The site on the carrier domain of Dictyostelium discoideum probable polyketide synthase 17 poses a mixed chemical problem: leucines and a tryptophan lie among amides, hydroxyls and charges, spread over helices and loops. An antibody Fv has to cover the greasy parts without stranding the polar groups. Every structure and binding outcome here is a prediction from modelling, not a measurement.

Target: GDSGSTQAKVISTISELLSIHPSKLNLDTRLKDYGIDSLLTVQLKNWIDKEFTKNLFTHLQLSSSSINSIIQRISSKS

Starting Fv: VH: QVQLVQSGAEVKKPGSSVKVSCKASGYNFTYGYISWVRQAPGQGLEYLGIIVPLSDTTNYNEKFKGRVTITADKSTSTAYMELSSLRSEDTAVYYCARLPSSSKYRPPEDPVWGQGTMVTVSS VL: DVVMTQSPLSLPVTLGQPASISCRSSQSLDDGYGYDRLYWFQQRPGQSPRRLIYKASFRDSGVPDRFSGSGSGTDFTLKISRVEAEDVGVYYCMQNLNLQQTFGQGTKLEIK

Predicted structure:
């Protein structure tokens, strides 16, 4: 369903931005603990705003979020 | 191998526009970025702007804001830089480039420069 | 825009002697993620610029260890411990904060 499609899109995009194979991603690890920087955080936020819901996250909220919490918030708003 | 291939040299009259293309290969264009930099003869490097194709996000050097437009076509992996209202001072070599981006798990991208596009503005 | 100011703009150096180039930014380059978004490039005559240092102090792959970067916040330094003939060229600092990328004026290193 759409929830599974959202999960796949988010994981794939974060995997590409961080250059970490999806099988190596811990979905409960905060993005900042993967060492995401300001440029990558801006890229991810802008992508979420375009693909899903504008301004769902601030930059600080996003970098402090895990992949699972990102997916859950996107899914609850769409 | 990452490559950036630019369109050919152009001779332009003052007041006209130029659009330079930059075709990228050897990496996932959508998830990267392209910067535009110029260098006038005997002068230093001057940033024009950047585009992030994933979201079409741009940033422009304030000096050129209003004259520069940067776009990306994800389907052809090509970025474009258009500079309008050309003056003789815009005579320069224009480069597209992949400049630094990194994270803890993504080492810095190797710098890759296009071959440069000479734009000559003369009456 | 973040303004980058280099000094000196011309740097004649005797072979084998050290060289030091200063770069100052108009605002802090601390990205809030633990790094200063400051980079050093070398442009040899007739060539495209080569990145030497990323994030203020990390040497790029293949860059000799005689090159080192230091500094934080608004003040940064590139040092060459022992200048060699191949080091002739123009050196640029660049900041990459918030997608903006601006360069210093360049420092021309020459062998005297």
């Amino acid at each position: 369903g759409d929830s599974g499609s959202t999960q796949a899109k988010v994981i794939s995009t974060i995997s590409e931005l961080l250059s970490i194979h999806p099988s190596k991603l811990n979905l409960d690890t905060r993005l900042k603990d993967y060492g995401i920087d300001s440029l990558l955080t801006v890229q991810l936020k802008n992508w979420i705003d375009k693909e899903f819901t504008k301004n769902l996250f601030t930059h600080l909220q996003l970098s402090s979020s895990s992949i699972n919490s990102i997916i859950q918030r996107i899914s609850s708003k769409s | 191998q990452v490559q950036l291939v630019q369109s050919g040299a152009e001779v332009k009259k003052p007041g006209s526009s130029v659009k330079v293309s930059c075709k990228a290969s050897g990496y996932n264009f959508t998830y990267g970025y392209i910067s535009w930099v110029r260098q006038a003869p005997g002068q230093g490097l001057e940033y024009l702007g950047i585009i992030v194709p994933l979201s079409d996000t741009t940033n422009y050097n304030e000096k050129f804001k209003g004259r520069v437009t940067i776009t990306a076509d994800k389907s052809t992996s090509t970025a474009y830089m258009e500079l309008s209202s050309l003056r003789s001072e815009d005579t320069a070599v224009y480069y597209c480039a992949r400049l630094p981006s990194s994270s803890k798990y993504r080492p810095p991208e190797d710098p890759v420069w296009g071959q440069g596009t000479m734009v000559t503005v003369s009456s | 825009d973040v303004v980058m100011t280099q000094s000196p703009l011309s740097l004649p150096v005797t072979l084998g002697q050290p060289a030091s180039i200063s770069c100052r930014s108009s605002q802090s380059l601390d990205d809030g993620y633990g790094y200063d978004r400051l980079y050093w490039f070398q442009q040899r005559p007739g060539q495209s610029p080569r990145r030497l240092i990323y994030k203020a102090s990390f040497r790029d792959s293949g860059v000799p260890d005689r090159f080192s970067g230091s500094g934080s916040g608004t003040d940064f330094t590139l040092k060459i411990s022992r200048v060699e003939a191949e080091d002739v060229g123009v050196y640029y600092c660049m900041q990459n904060l918030n997608l903006q990328q601006t360069f210093g004026q360049g420092t021309k290193l020459e062998i005297k």

Binder residues carry HC (heavy chain) or LC (light chain), with sequential numbering along each chain. Each variant is compared with the template, the best design so far.

## Variant 1: HC Thr57Tyr/Arg106Phe

HC Thr57Tyr/Arg106Phe ranks far worse than the start. In CDR-H2, HC Thr57 hydrogen-bonds to target Asn46, while HC Arg106 in CDR-H3 bonds to the backbone of target Leu17 and lies against Leu18 and Ser19. The aromatic rings may disrupt both polar links, but the variant has no reliable pose to inspect.

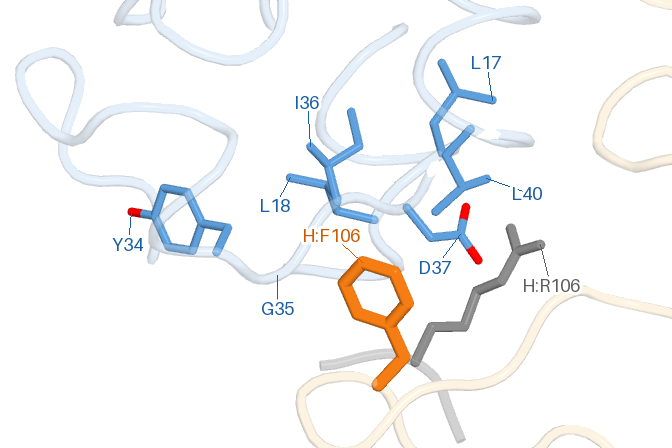
HC Arg106Phe overlaid on the template pose, with the old side chain gray, the new one orange and target residues, including Leu17 and Leu18, blue. Here and below, any dashes link polar atoms that lie close in one sampled model; only those that persist from model to model count as bonds in the text.

## Variant 2: HC Thr57Tyr

Alone, HC Thr57Tyr has a negative predicted effect. Its placement is uncertain, but tyrosine probably holds its hydroxyl too far out to replace threonine's bond to target Asn46. The milder loss suggests that HC Arg106Phe adds damage in the previous pair.

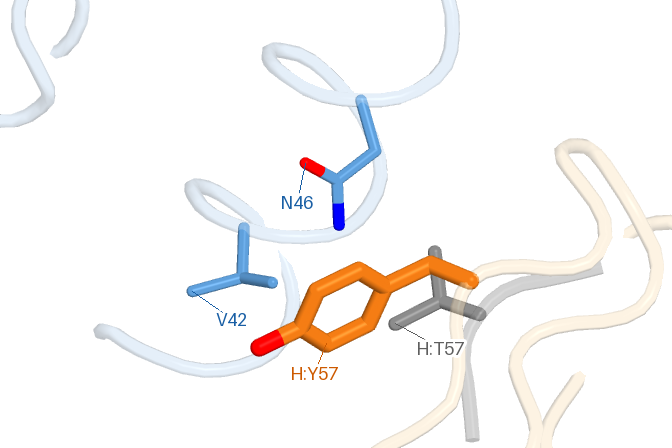
HC Thr57Tyr beside target Val42 and Asn46.

## Variant 3: HC Gly32Phe/Ser103His

Predicted binding is sharply reduced by HC Gly32Phe/Ser103His. HC Gly32 in CDR-H1 only grazes target Gln43, and HC Ser103 in CDR-H3 brushes target Leu18, Gly35, Ile36 and Leu40. These small residues may sit where rings cannot fit, though no dependable structure shows either swap at fault.

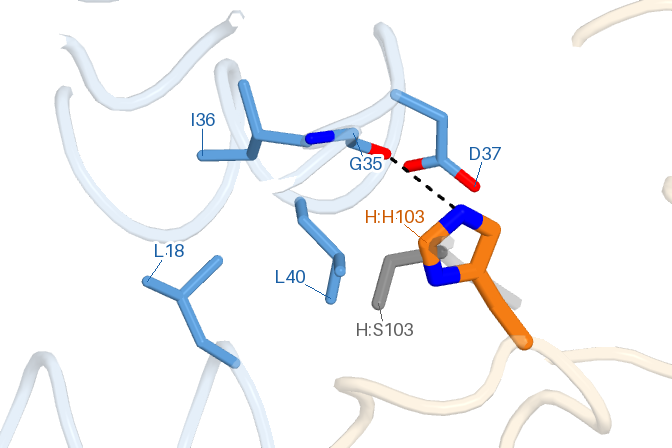
HC Ser103His among target Leu18, Gly35, Ile36 and Leu40.

## Variant 4: HC Thr57Leu

HC Thr57Leu is much less likely to bind, by the model. No clear pose emerges, but leucine's side chain cannot hydrogen-bond to target Asn46. Together with the tyrosine result, this points to a need for a short polar residue.

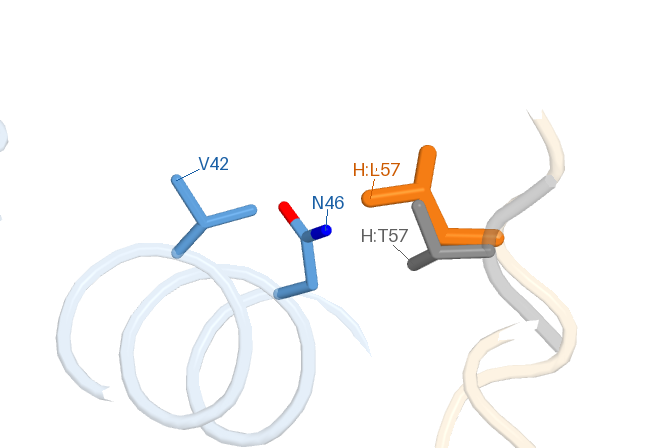
HC Thr57Leu overlaid on the template pose near target Val42 and Asn46.

## Variant 5: HC Tyr31Asn/Ser55Trp

HC Tyr31Asn/Ser55Trp is expected to reduce affinity greatly. In the template, HC Tyr31 in CDR-H1 rests on helical target residues Thr13 and Glu16, and HC Ser55 in CDR-H2 sits against target Asn46. Lost ring packing or crowding by tryptophan could be responsible; the modelled complex is too uncertain to tell.

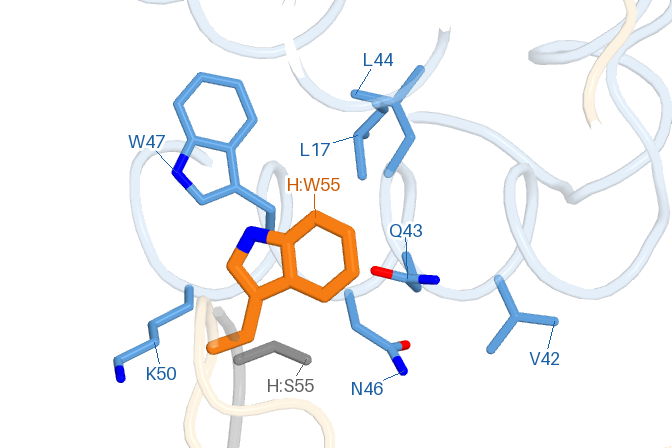
HC Ser55Trp overlaid on the template pose near target Asn46, Trp47 and Lys50.

## Variant 6: HC Ser101Leu/LC Arg37Met

Predicted binding is improved with HC Ser101Leu/LC Arg37Met, which becomes the template. In CDR-H3, HC Ser101 hardly reaches target Leu40, whereas leucine packs against target Leu17. In CDR-L1, LC Arg37 gives up a salt bridge to target Asp37, and methionine lies along Asp37 and Leu39.

Elsewhere, LC Asp31 gains hydrogen bonds to target Ser38, HC Arg106 gains one to the backbone of target Glu16, and LC Tyr33 loses its bond to target Thr41. The added packing and bonds plausibly outweigh the losses, but neither swap can be credited alone.

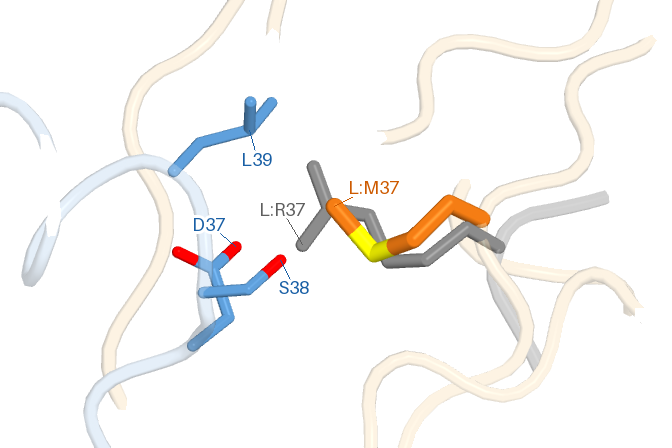
LC Arg37Met beside target Asp37, Ser38 and Leu39.

## Variant 7: HC Leu54Val/Tyr105Lys

The predicted effect of HC Leu54Val/Tyr105Lys is strongly negative. HC Leu54 in CDR-H2 covers target Leu17 and Trp47, and HC Tyr105 in CDR-H3 covers target Ile20 and Tyr34. The new geometry is unresolved, but valine has less reach and lysine brings charge to a greasy patch, so both could weaken packing.

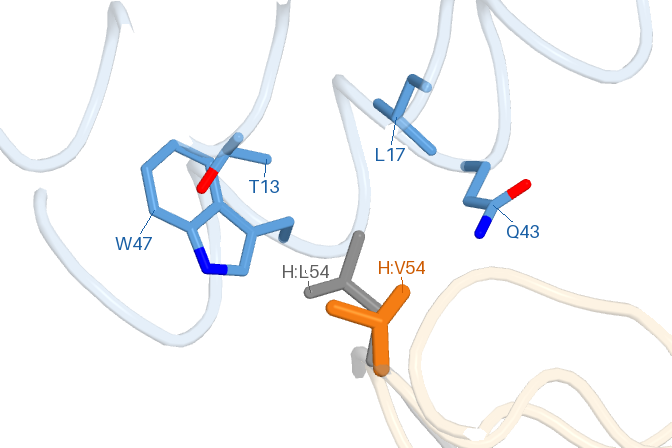
HC Leu54Val near target Leu17 and Trp47.

## Variant 8: HC Ser55Arg/LC Tyr33Gly

HC Ser55Arg/LC Tyr33Gly ranks much worse and yields no trustworthy pose. Glycine removes a CDR-L1 ring that spans target Asp37, Ser38, Thr41 and Ser63. Arginine puts a long cation where serine meets target Asn46, a helical turn from Lys50. Either could be costly.

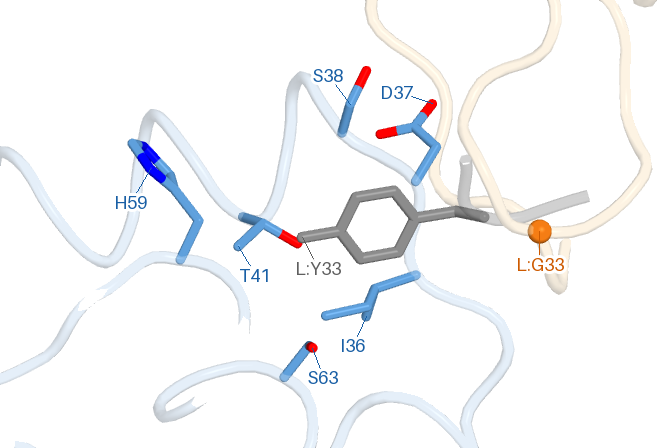
LC Tyr33Gly overlaid on the template pose near target Asp37, Ser38, Thr41 and Ser63.

## Variant 9: HC Lys104Tyr

A large drop in affinity is expected from HC Lys104Tyr. This CDR-H3 lysine makes a main-chain hydrogen bond with the backbone of target Tyr34. Tyrosine could in principle keep that bond, and the variant cannot be placed reliably, so the contacts do not explain the loss.

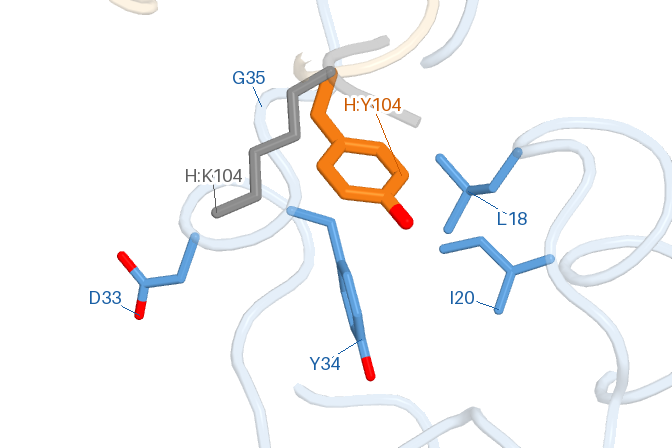
HC Lys104Tyr near target Asp33, Tyr34 and Gly35.

## Variant 10: HC Val52Ala/Leu101Asn

HC Val52Ala/Leu101Asn ranks far better, and both swaps are carried forward. In CDR-H2, valine presses on target Gln43, which alanine only skims. HC 101 trades leucine's contact with target Leu17 for asparagine's with Leu40. HC Tyr33 gains a hydrogen bond to the backbone of target Leu39 and HC Thr57 packs against target Asn46, while HC Arg106 loses its bond to target Glu16.

Less bulk may let the loops settle more comfortably around the helix, though the swaps are not tested separately.

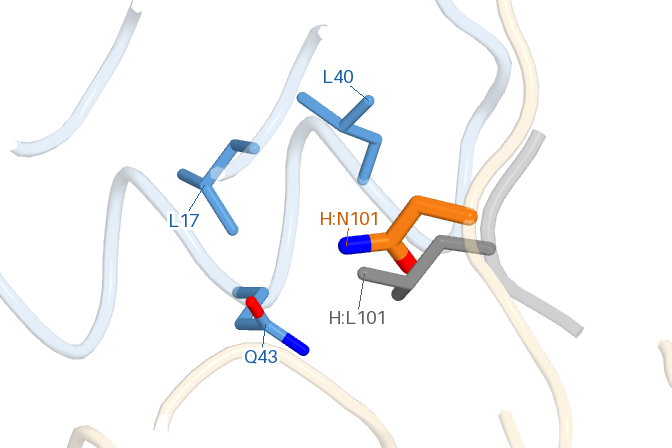
HC Leu101Asn among target Leu17, Leu40 and Gln43.

## Variant 11: HC Ala52Ser

With HC Ala52Ser, predicted binding is essentially unchanged, so the template keeps alanine. Serine turns a glancing contact with target Gln43 into a hydrogen bond, and the HC Tyr31 backbone also bonds to that glutamine. These bonds may only repay the cost of stripping water from the polar groups.

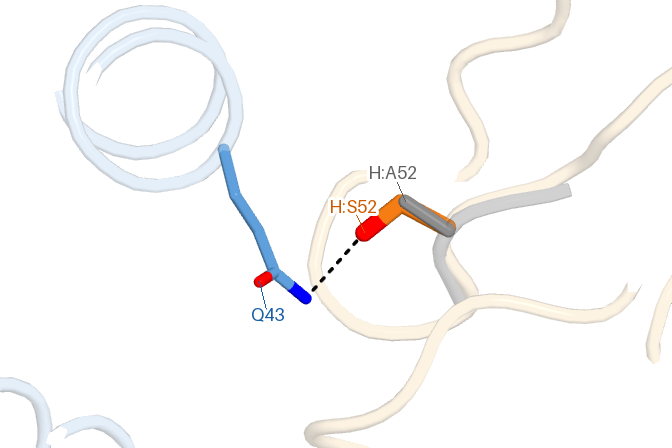
HC Ala52Ser beside target Gln43.

## Variant 12: LC Tyr33Glu/Tyr35Asn

By the model, LC Tyr33Glu/Tyr35Asn makes binding far less likely. Both CDR-L1 tyrosines lean on target Asp37, and LC Tyr35 also hydrogen-bonds to the backbone of target Gly35. With no convincing pose, lost aromatic cover and repulsion between glutamate and target Asp37 remain reasonable guesses.

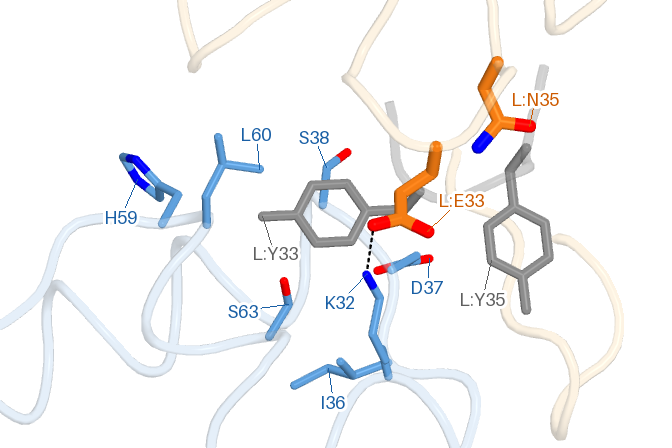
LC Tyr33Glu/Tyr35Asn near target Asp37, Ser38 and Ser63.

## Variant 13: HC Asn28Glu/Ser55Thr

HC Asn28Glu/Ser55Thr has a strongly negative predicted effect. In CDR-H1, HC Asn28 grazes target Glu16, while glutamate finds no lasting partner. HC 55 shifts from target Asn46 to Gln43 and Trp47, hydrogen-bonding to Gln43, as HC Tyr33 now does too. HC Leu54 picks up target Glu16, but HC Tyr31 leaves target Thr13, Glu16 and Leu17 for Ser19. Displacing that ring may cost more than the new contacts return.

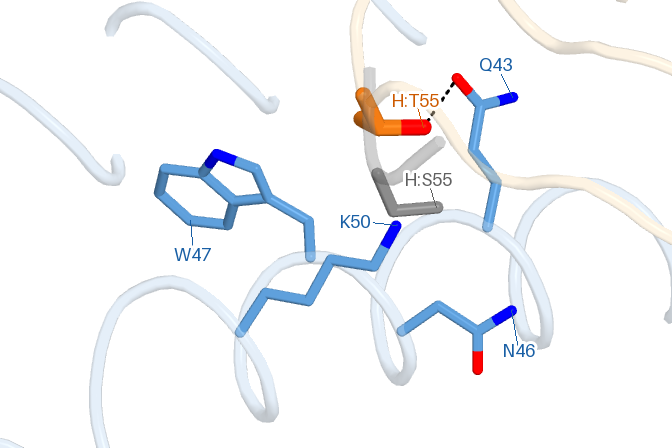
HC Ser55Thr among target Gln43, Asn46 and Trp47.

## Variant 14: HC Leu54Tyr/LC Tyr39Leu

Predicted binding is greatly reduced for HC Leu54Tyr/LC Tyr39Leu. Tyrosine may be too large for leucine's place against target Leu17 and Trp47. LC Tyr39 scarcely meets target Leu39, but could support the neighbouring binder loops. There is no firm pose to test either idea.

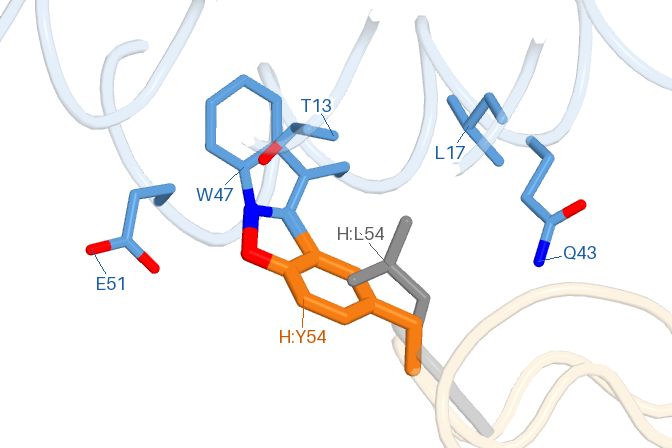
HC Leu54Tyr near target Leu17 and Trp47.

## Variant 15: LC Asp31Asn

LC Asp31Asn ranks far worse. The CDR-L1 aspartate hydrogen-bonds to both the backbone and side chain of target Ser38, whereas asparagine holds no stable contact. Packing also disappears between HC Tyr33 and target Gln43, HC Thr57 and target Asn46, and LC Tyr33 and target Thr41. Since size hardly changes, the carboxylate, with both oxygens able to accept bonds, probably anchors the wider interface.

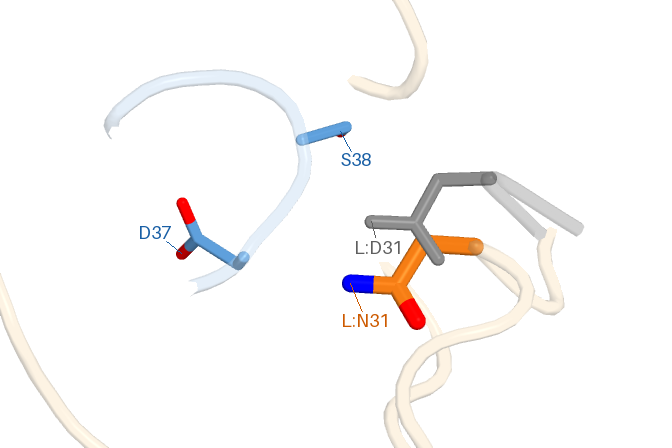
LC Asp31Asn beside target Asp37 and Ser38.

## Variant 16: HC Gly32Ser

HC Gly32Ser is expected to enhance affinity and is kept. Glycine and serine both make only faint contact with target Gln43, so the contacts offer no clear explanation. Serine might restrain CDR-H1 by limiting backbone freedom.

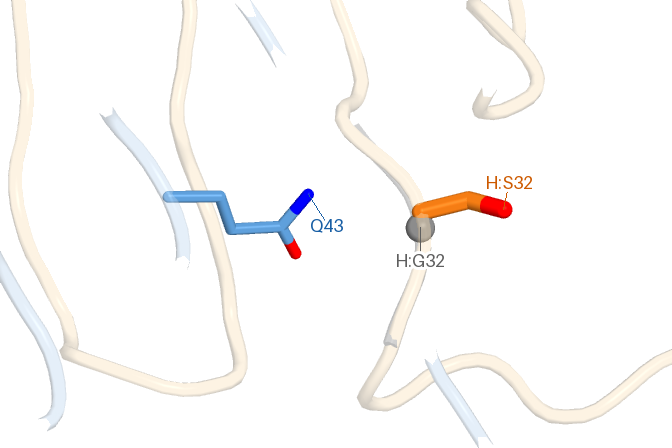
HC Gly32Ser beside target Gln43.

## What this target wants

Variant 16 is the overall best and ranks far better than the start. It carries HC Gly32Ser/Val52Ala/Ser101Asn and LC Arg37Met.

Final Fv: VH: QVQLVQSGAEVKKPGSSVKVSCKASGYNFTYSYISWVRQAPGQGLEYLGIIAPLSDTTNYNEKFKGRVTITADKSTSTAYMELSSLRSEDTAVYYCARLPNSSKYRPPEDPVWGQGTMVTVSS VL: DVVMTQSPLSLPVTLGQPASISCRSSQSLDDGYGYDMLYWFQQRPGQSPRRLIYKASFRDSGVPDRFSGSGSGTDFTLKISRVEAEDVGVYYCMQNLNLQQTFGQGTKLEIK

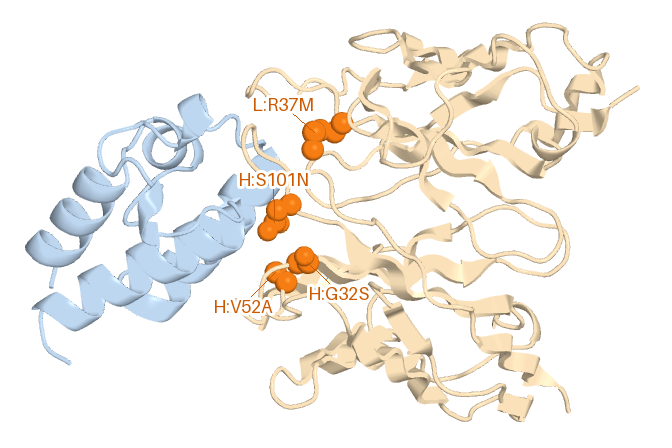
The final complex, with the target pale blue, the binder pale orange and side chains that differ from the start as orange spheres.

The predictions favor precisely placed polar groups: a carboxylate at LC 31 for target Ser38, and threonine at HC 57 for target Asn46. They also prefer lysine to tyrosine at HC 104.

Near target Gln43 they favor compact residues: serine at HC 32, alanine or serine at HC 52, and asparagine at HC 101, which in the final model hydrogen-bonds to target Gln43 and the Leu17 backbone.

Nonpolar cover comes from HC Leu54 on target Leu17 and Trp47, HC Tyr31 around target Thr13, HC Tyr105 on target Ile20 and Tyr34, and LC Tyr33, Tyr35 and Met37 around target Asp37. Support for these, and for keeping HC Ser55, comes only from paired swaps.

The model argues against stripping those rings, adding bulk at HC 55 or 57, and neutralizing LC Asp31. Extra hydrogen bonds alone do not ensure better predicted binding.